Tuning a helical minibinder against a diamine N-acetyltransferase

The starting design is a helical minibinder of 64 residues, modelled against a diamine N-acetyltransferase from Halomonas.

Starting design: MSEEEEEKAKEIIEKLFEGAKKAKNMSYEEQKEYWKELHKELPEEYKDTEFYKELMKRKKKYNL

Target: MKISLEPITKHNWDQVARLKVSDEQRQFVADNAYSIAESLFSEHSVARAICVGGEPVGFIMYESLAYAGKPREFNIYRLMVGRDFQHCGIGRKGMRLTLDALLEQEGARRITVCYVPGNDVASDFYKSLGFREVGVSNAEMVAEIVAETTTDASSSDLHC

Structure prediction before any mutation:
């Protein structure tokens, strides 16, 4: 299975915007469209299609925290795979590709995700990718990957 | 989302693609003014859509 991250363009955005997560997502059908629009007016917000054989089947979005004075910190805050493509490891591979790009090409020192505390499925998923839970912020569990550098362990900012 | 509201959302996003090409090389302060002007030129019927209202909430995150 050939998985790639592709730019979202004027030619493919509608296909990405119409991806369905579940039968219960009727109130959120346009949610990817909001995220795509957000990425177009902010240079710090990045959206990518997760593609199989060049076909958009998922969506991932992350932000640089440079607008908050933290240019080496990133938060991945949207990851979805279309309902018809779930349970094939596509989300994991799309996430892996994103992490590699952030760490190797964007100079990331810290990458975070947030999810509902007690969500064992999300917790296990992110831990298997190398995230470590660091605490709760704004009612969400925060997990992080820190690039392999010597860091002072005295404190860190929690972001969600 | 109704078919009419979906069409308005599509037109808004297409304008954003054009705007993003222009804003790409602008400073932050220039981008604020640019998006303000684009917003003022949008017909009022587009501003009543739920898509537009949600987009404006997301825009505030970046002080644009």
């Amino acid at each position: 299975m050939k998985i790639s991250l592709e730019p979202i363009t004027k030619h493919n955005w509608d296909q990405v915007a119409r991806l369905k997560v579940s039968d219960e997502q009727r109130q959120f059908v346009a949610d990817n469209a909001y995220s795509i629009a957000e990425s177009l007016f902010s240079e710090h917000s990045v959206a990518r299609a997760i593609c199989v054989g060049g076909e958009p089947v998922g969506f991932i979005m992350y932000e640089s925290l440079a607008y908050a004075g933290k240019p080496r910190e990133f938060n991945i805050y949207r990851l979805m795979v279309g309902r018809d493509f779930q349970h094939c490891g596509i989300g994991r591979k799309g996430m892996r590709l994103t992490l590699d790009a952030l760490l190797e090409q964007e100079g990331a020192r810290r990458i975070t995700v947030c999810y509902v505390p007690g969500n064992d499925v999300a917790s296990d998923f992110y831990k298997s990718l190398g995230f470590r839970e660091v605490g709760v912020s704004n009612a969400e569990m925060v997990a992080e990957i820190v690039a392999e550098t010597t860091t002072d362990a005295s404190s860190s900012d929690l972001h969600c | 989302m109704s078919e009419e509201e979906e069409e308005k959302a599509k037109e808004i996003i297409e304008k954003l693609f054009e705007g993003a090409k222009k804003a790409k090389n602008m400073s932050y302060e220039e981008q604020k003014e640019y998006w303000k002007e684009l917003h003022k030129e949008l017909p009022e019927e587009y501003k009543d859509t739920e898509f537009y209202k949600e987009l404006m909430k997301r825009k505030k995150k970046y002080n644009l």

The binder's first helix lays Ile13, Leu16 and Phe17 across a patch that includes target Trp13, Ala37 and Leu40. Its second helix sets Trp35 against target Phe41. Its fourth helix covers target Tyr34 and Phe41, while binder Arg58 and Lys61 form salt bridges with target Glu38 and Glu63, respectively. All structures and binding changes here are computed, and none has been checked by experiment.

Each mutant is built on the parent, the best design so far. Mutations always refer to the binder.

1. Problem: What does I13L/K61L/Y62F do to the starting design? Solution: It is predicted to diminish binding, so the parent stays. The mutant cannot be placed reliably, leaving only the old contacts as clues. Leucine cannot keep Lys61's salt bridge to target Glu63, and phenylalanine lacks the hydroxyl that Tyr62 offers target Glu38. Either loss may matter, as may reshaping Ile13 against target Trp13 and Ala33.

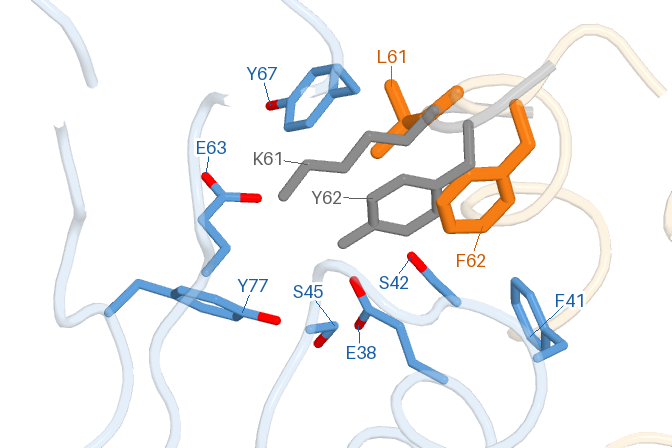
Y62F and K61L are overlaid on the parent's pose near target Glu38, Glu63 and Tyr67, with old side chains gray, new ones orange and target residues blue. Throughout, dashed lines are the polar contacts of just the one model drawn; only those that persist from model to model count as bonds in the text.

2. Problem: How does L16I/L55M/R58Q fare? Solution: It comes out behind in the prediction, with no dependable pose. In the parent, both leucines touch target Ala37, and Arg58 pairs with target Glu38. Neutral glutamine gives up that charge pairing, a plausible cost, though the two hydrophobic swaps may contribute.

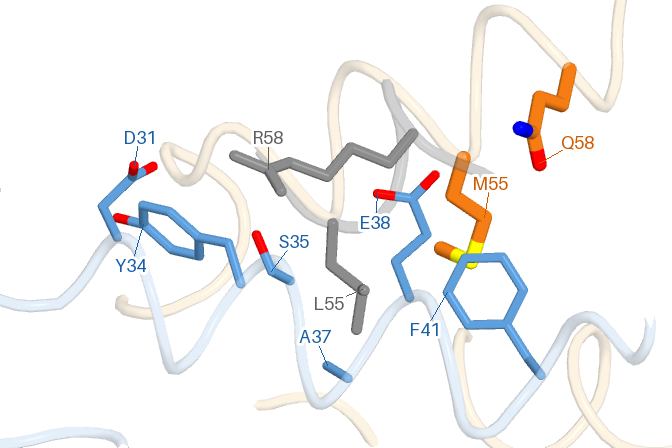
R58Q and L55M are overlaid on the parent's pose beside target Tyr34, Ala37, Glu38 and Phe41.

3. Problem: Does Y28K, in the second helix, help or hurt? Solution: Predicted binding is essentially unchanged, and the parent is retained. Neither tyrosine nor lysine makes a lasting contact with the target here, which probably explains the indifference.

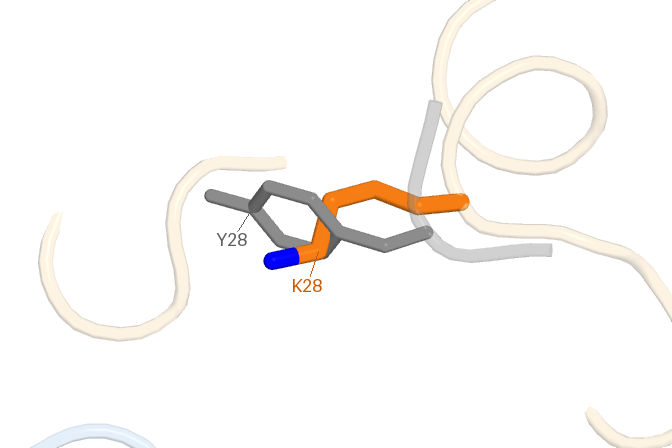
Y28K is shown with no target residue near enough to draw.

4. Problem: What follows from K59L, in the fourth helix? Solution: The prediction is about level, and the mutation is not kept. Lys59 touches target Phe41, whereas leucine reaches target Glu38 as well. However, binder Leu55 loses target Phe41 and binder Arg58 loses its salt bridge, so gains and losses may cancel.

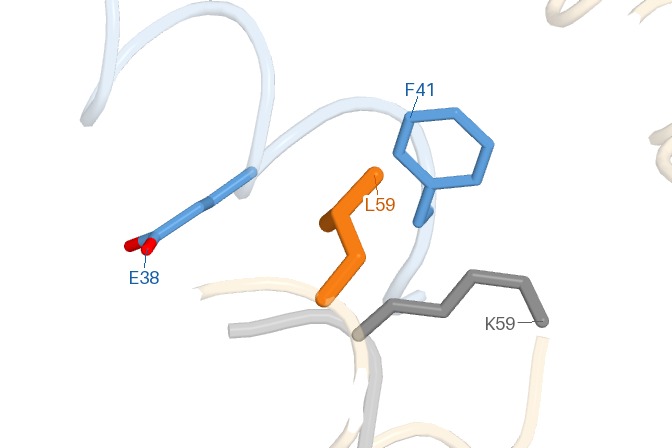
K59L is shown beside target Glu38 and Phe41.

5. Problem: Binder Arg58 lies near both target Glu38 and the like-charged target Arg78, so what does R58A do? Solution: It is expected to hurt, and no trustworthy pose emerges. Alanine removes any repulsion, but also the salt bridge and the long side chain resting on target Tyr34. This lone mutation suggests that arginine's contacts outweigh the nearby positive charge.

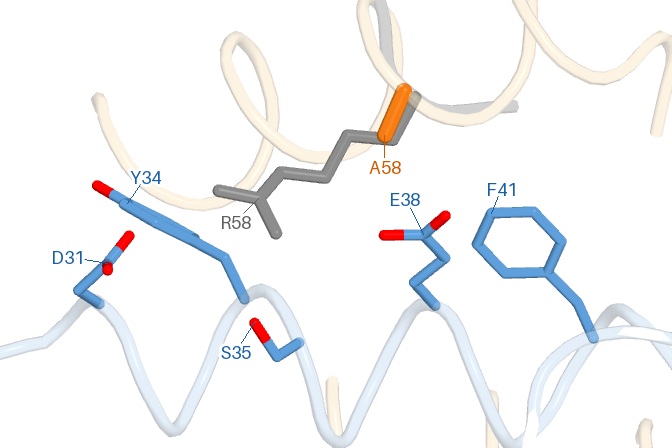
R58A is overlaid on the parent's pose near target Tyr34, Ser35 and Glu38.

6. Problem: Where does F17M/A20V/K60R land? Solution: It falls behind the parent in the prediction, and its placement is uncertain. Phe17 normally nestles among target Thr9, Lys10, Trp13, Ile36 and Leu40, and Ala20 also touches that leucine. Flexible methionine may fit less well, or valine may crowd the site. Binder Lys60 has no stable contact to lose.

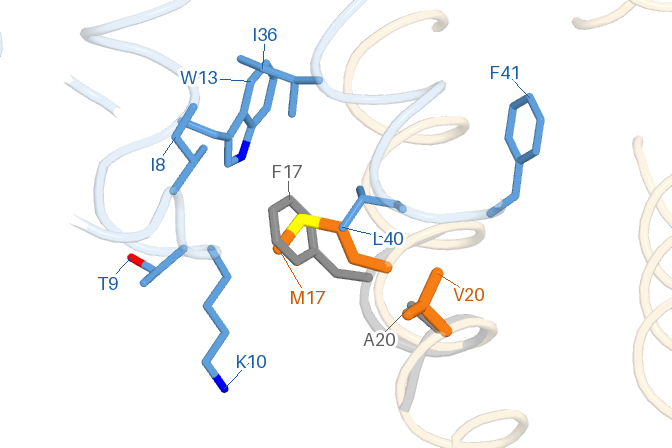
F17M and A20V are overlaid on the parent's pose near target Trp13, Ile36 and Leu40.

7. Problem: What is the effect of L16G/F17I/W35F? Solution: It is predicted to boost binding and becomes the parent. Gly16 only grazes the target, Ile17 keeps phenylalanine's partners except target Ile36, and Phe35 extends from target Phe41 to Ser42 and Glu43. Binder Ile12 now meets target Phe41, and binder Tyr28 meets target Glu43 and Ala66, while binder Glu6, Ala20 and Lys59 give up contacts. Smaller side chains may let the helices settle differently, but no single mutation can be credited.

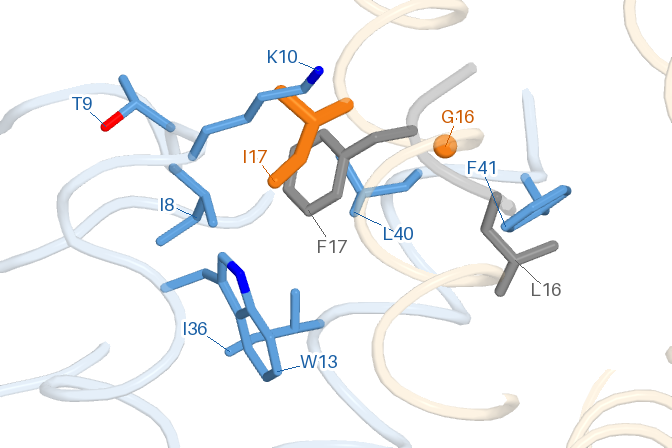
F17I and L16G are shown with target Trp13, Leu40 and Phe41.

8. Problem: Alanine usually suits a helix better than glycine, so how does G16A perform? Solution: It is expected to hurt, and Gly16 stays. The mutant has no convincing pose. Glycine skims target Leu40 and Phe41, so a methyl group might crowd them. Since leucine fits here in the starting design, any such crowding would be particular to the newer arrangement.

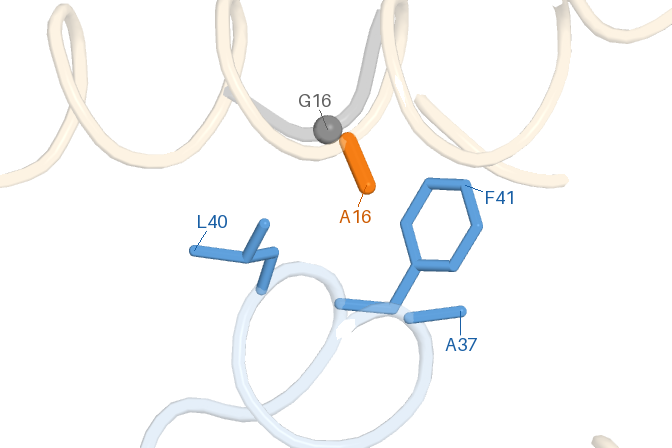
G16A is shown near target Ala37, Leu40 and Phe41.

9. Problem: What happens with I17Y/A20V/Y28K? Solution: It is predicted to diminish binding sharply, without a reliable placement. Tyrosine brings bulk and a hydroxyl to Ile17's site by target Trp13 and Leu40, and valine adds bulk nearby, so overpacking is plausible. Binder Tyr28, which touches target Glu43 and Ala66, changes too, and the effects cannot be separated.

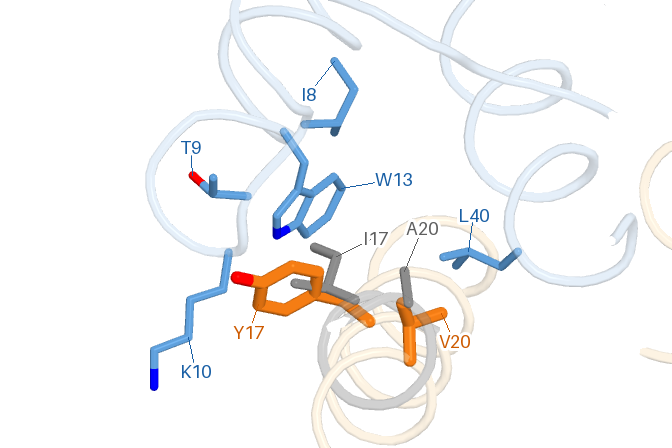
I17Y and A20V are shown with target Thr9, Lys10, Trp13 and Leu40.

10. Problem: How does F35I/E54F/Y62V compare with the parent? Solution: It comes out far behind in the prediction, and its pose is unresolved. Smaller, branched side chains replace two rings: Phe35, on target Phe41, Ser42 and Glu43, and Tyr62, which now lies against target His44 and Tyr67 and hydrogen-bonds to target Glu63. Lost reach may be responsible, as may replacing Glu54 beside target Tyr34.

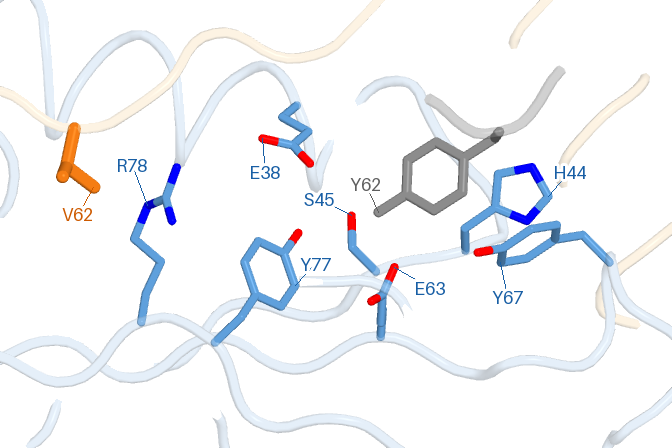
Y62V is overlaid on the parent's pose near target His44, Glu63 and Tyr67.

11. Problem: What does E4Q/K21E/Y28K bring? Solution: It is predicted to boost binding greatly and becomes the parent. None of the new side chains holds a steady target contact, and Tyr28's packing disappears. Elsewhere, binder Met1, Glu6 and Glu14 gain target Val29, Phe28 and Trp13, respectively, while binder Leu55 and Tyr62 shed some packing. These contacts do not readily explain so large a gain.

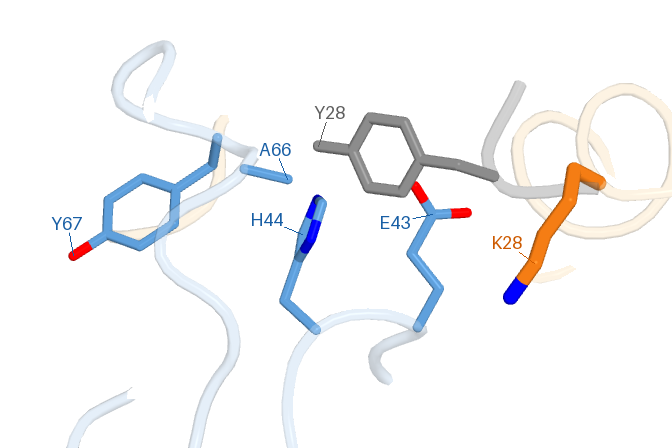
Y28K is shown with target Glu43, His44, Ala66 and Tyr67.

12. Problem: Binder Glu54 rests on the ring of target Tyr34, so what comes of E54I? Solution: It is expected to hurt badly. Isoleucine still touches the ring, but binder Arg58 loses packing on target Glu38, binder Lys59 its hydrogen bond to the target Phe41 backbone, and binder Lys61 its salt bridge. Glutamate may help position the whole fourth helix in a way that branched isoleucine cannot.

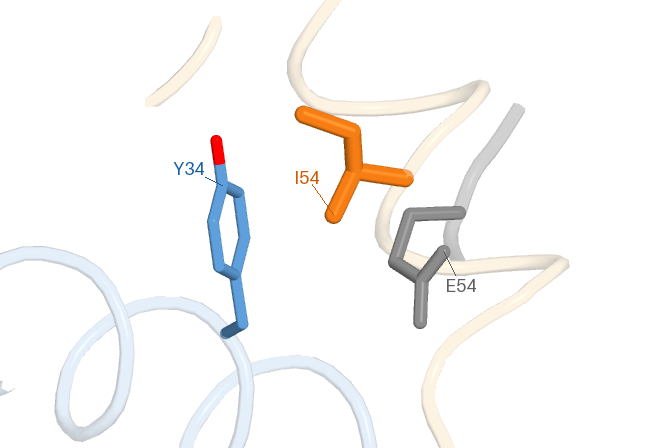
E54I is shown against target Tyr34.

13. Problem: Which way does K32N/K61L/Y62M move the design? Solution: It ends far behind in the prediction. Asn32 still touches target Glu43 but lacks Lys32's backbone hydrogen bond. Leu61 and Met62 both disengage, giving up the salt bridge and hydrogen bond to target Glu63 and the packing around target Tyr67. This patch seems to need polar partners, although the mutations are not tested apart.

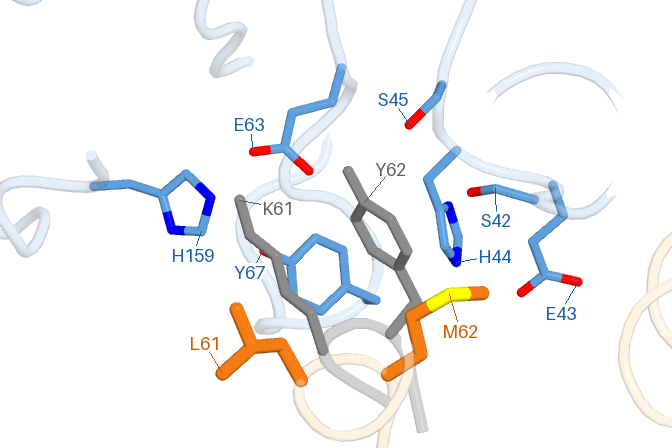
Y62M and K61L are shown near target Ser42, His44, Glu63 and Tyr67.

14. Problem: What results from I12L/L55V/K61R? Solution: It is predicted to diminish binding severely, and the binder shifts. Leu12 keeps target Phe41 and adds target Tyr34, but the shorter Val55 leaves target Ala37 and Phe41. Arg61 pairs with target Glu140 in place of Glu63, and binder Arg58 loses its salt bridge. Chemically conservative swaps can apparently combine to unseat an interface.

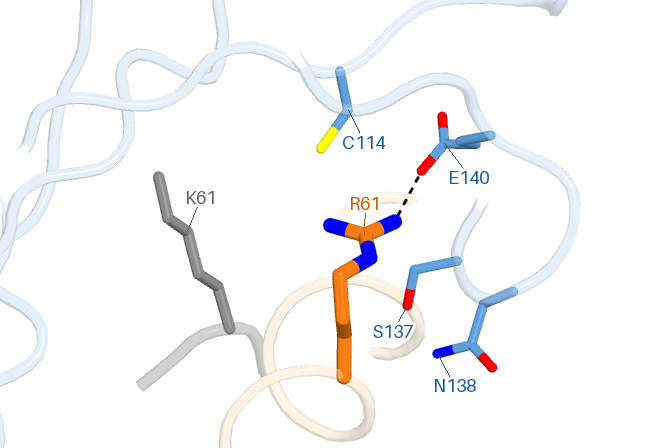
K61R is shown near target Ser137, Asn138 and Glu140, with the parent overlaid on the mutant's pose.

15. Problem: How does E6K/F35L/L42Q turn out? Solution: It is expected to hurt greatly, with no credible pose. Binder Phe35 and Leu42 both touch target Phe41, so a smaller leucine and a polar glutamine may cover that ring poorly. Reversing the charge of Glu6, beside target Phe28 and Val29, could add to the cost.

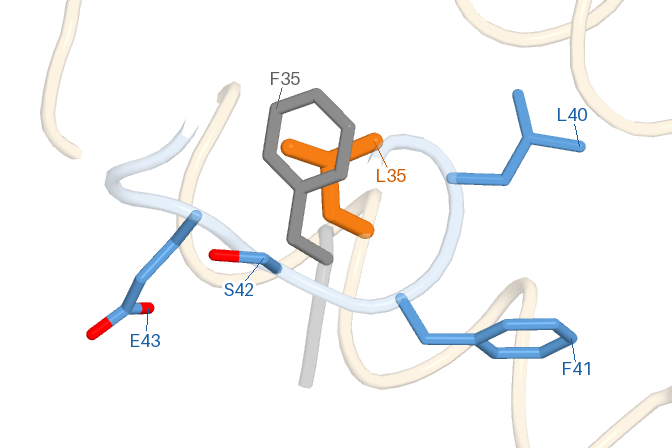
F35L is shown with target Phe41, Ser42 and Glu43.

16. Problem: What does K59L do in the present parent? Solution: It comes out ahead in the prediction and is kept. Leucine trades lysine's hydrogen bond to the target Phe41 backbone for packing on target Glu38 and Phe41, and binder Leu55 also gains target Glu38. The contacts lost in mutant 4 survive here, which may be why the same mutation now helps.

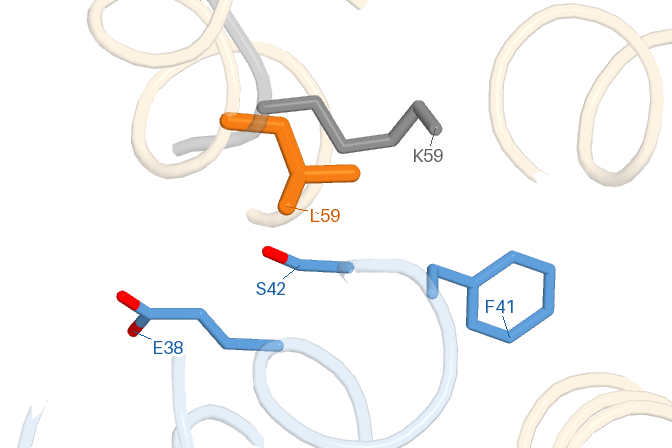
K59L is shown beside target Glu38, Phe41 and Ser42.

The best design overall is mutant 16, which carries E4Q/L16G/F17I/K21E/Y28K/W35F/K59L. It comes out far ahead of the start in the prediction, with a confidently modelled interface.

Final design: MSEQEEEKAKEIIEKGIEGAEKAKNMSKEEQKEYFKELHKELPEEYKDTEFYKELMKRLKKYNL

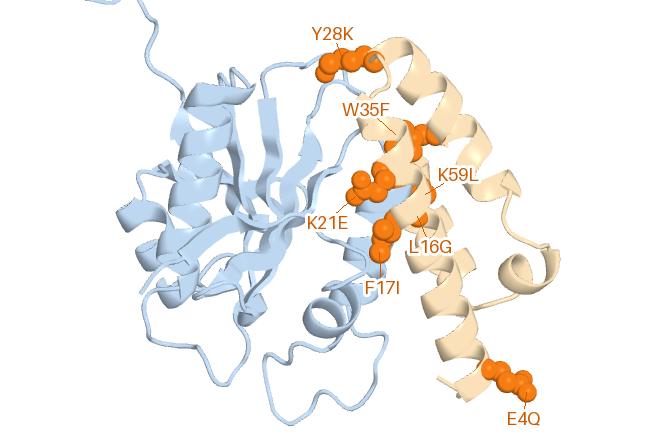
The final complex shows the target in pale blue and the binder in pale orange, with side chains that differ from the start as orange spheres.

The predictions favor a binder that surrounds target Phe41 with mostly hydrophobic side chains, here Ile12, Phe35, Leu38, His39, Leu42, Leu55 and Leu59. Binder Ile13 and Ile17 cover target Trp13, and binder Phe51 lies on target Tyr34. In this arrangement, glycine is preferred to alanine at binder position 16.

They also favor polar residues along the fourth helix: Glu54 beside target Tyr34, Arg58 paired with target Glu38, and Lys61 and Tyr62 engaging target Glu63 and Tyr67. Every mutant that replaces one of these four is predicted to bind less well, though only positions 54 and 58 are tested alone. The changes to avoid, by these predictions, are hydrophobic replacements at those polar sites and, more tentatively, extra bulk at binder positions 17 and 20 or smaller aliphatic side chains at 35 and 55.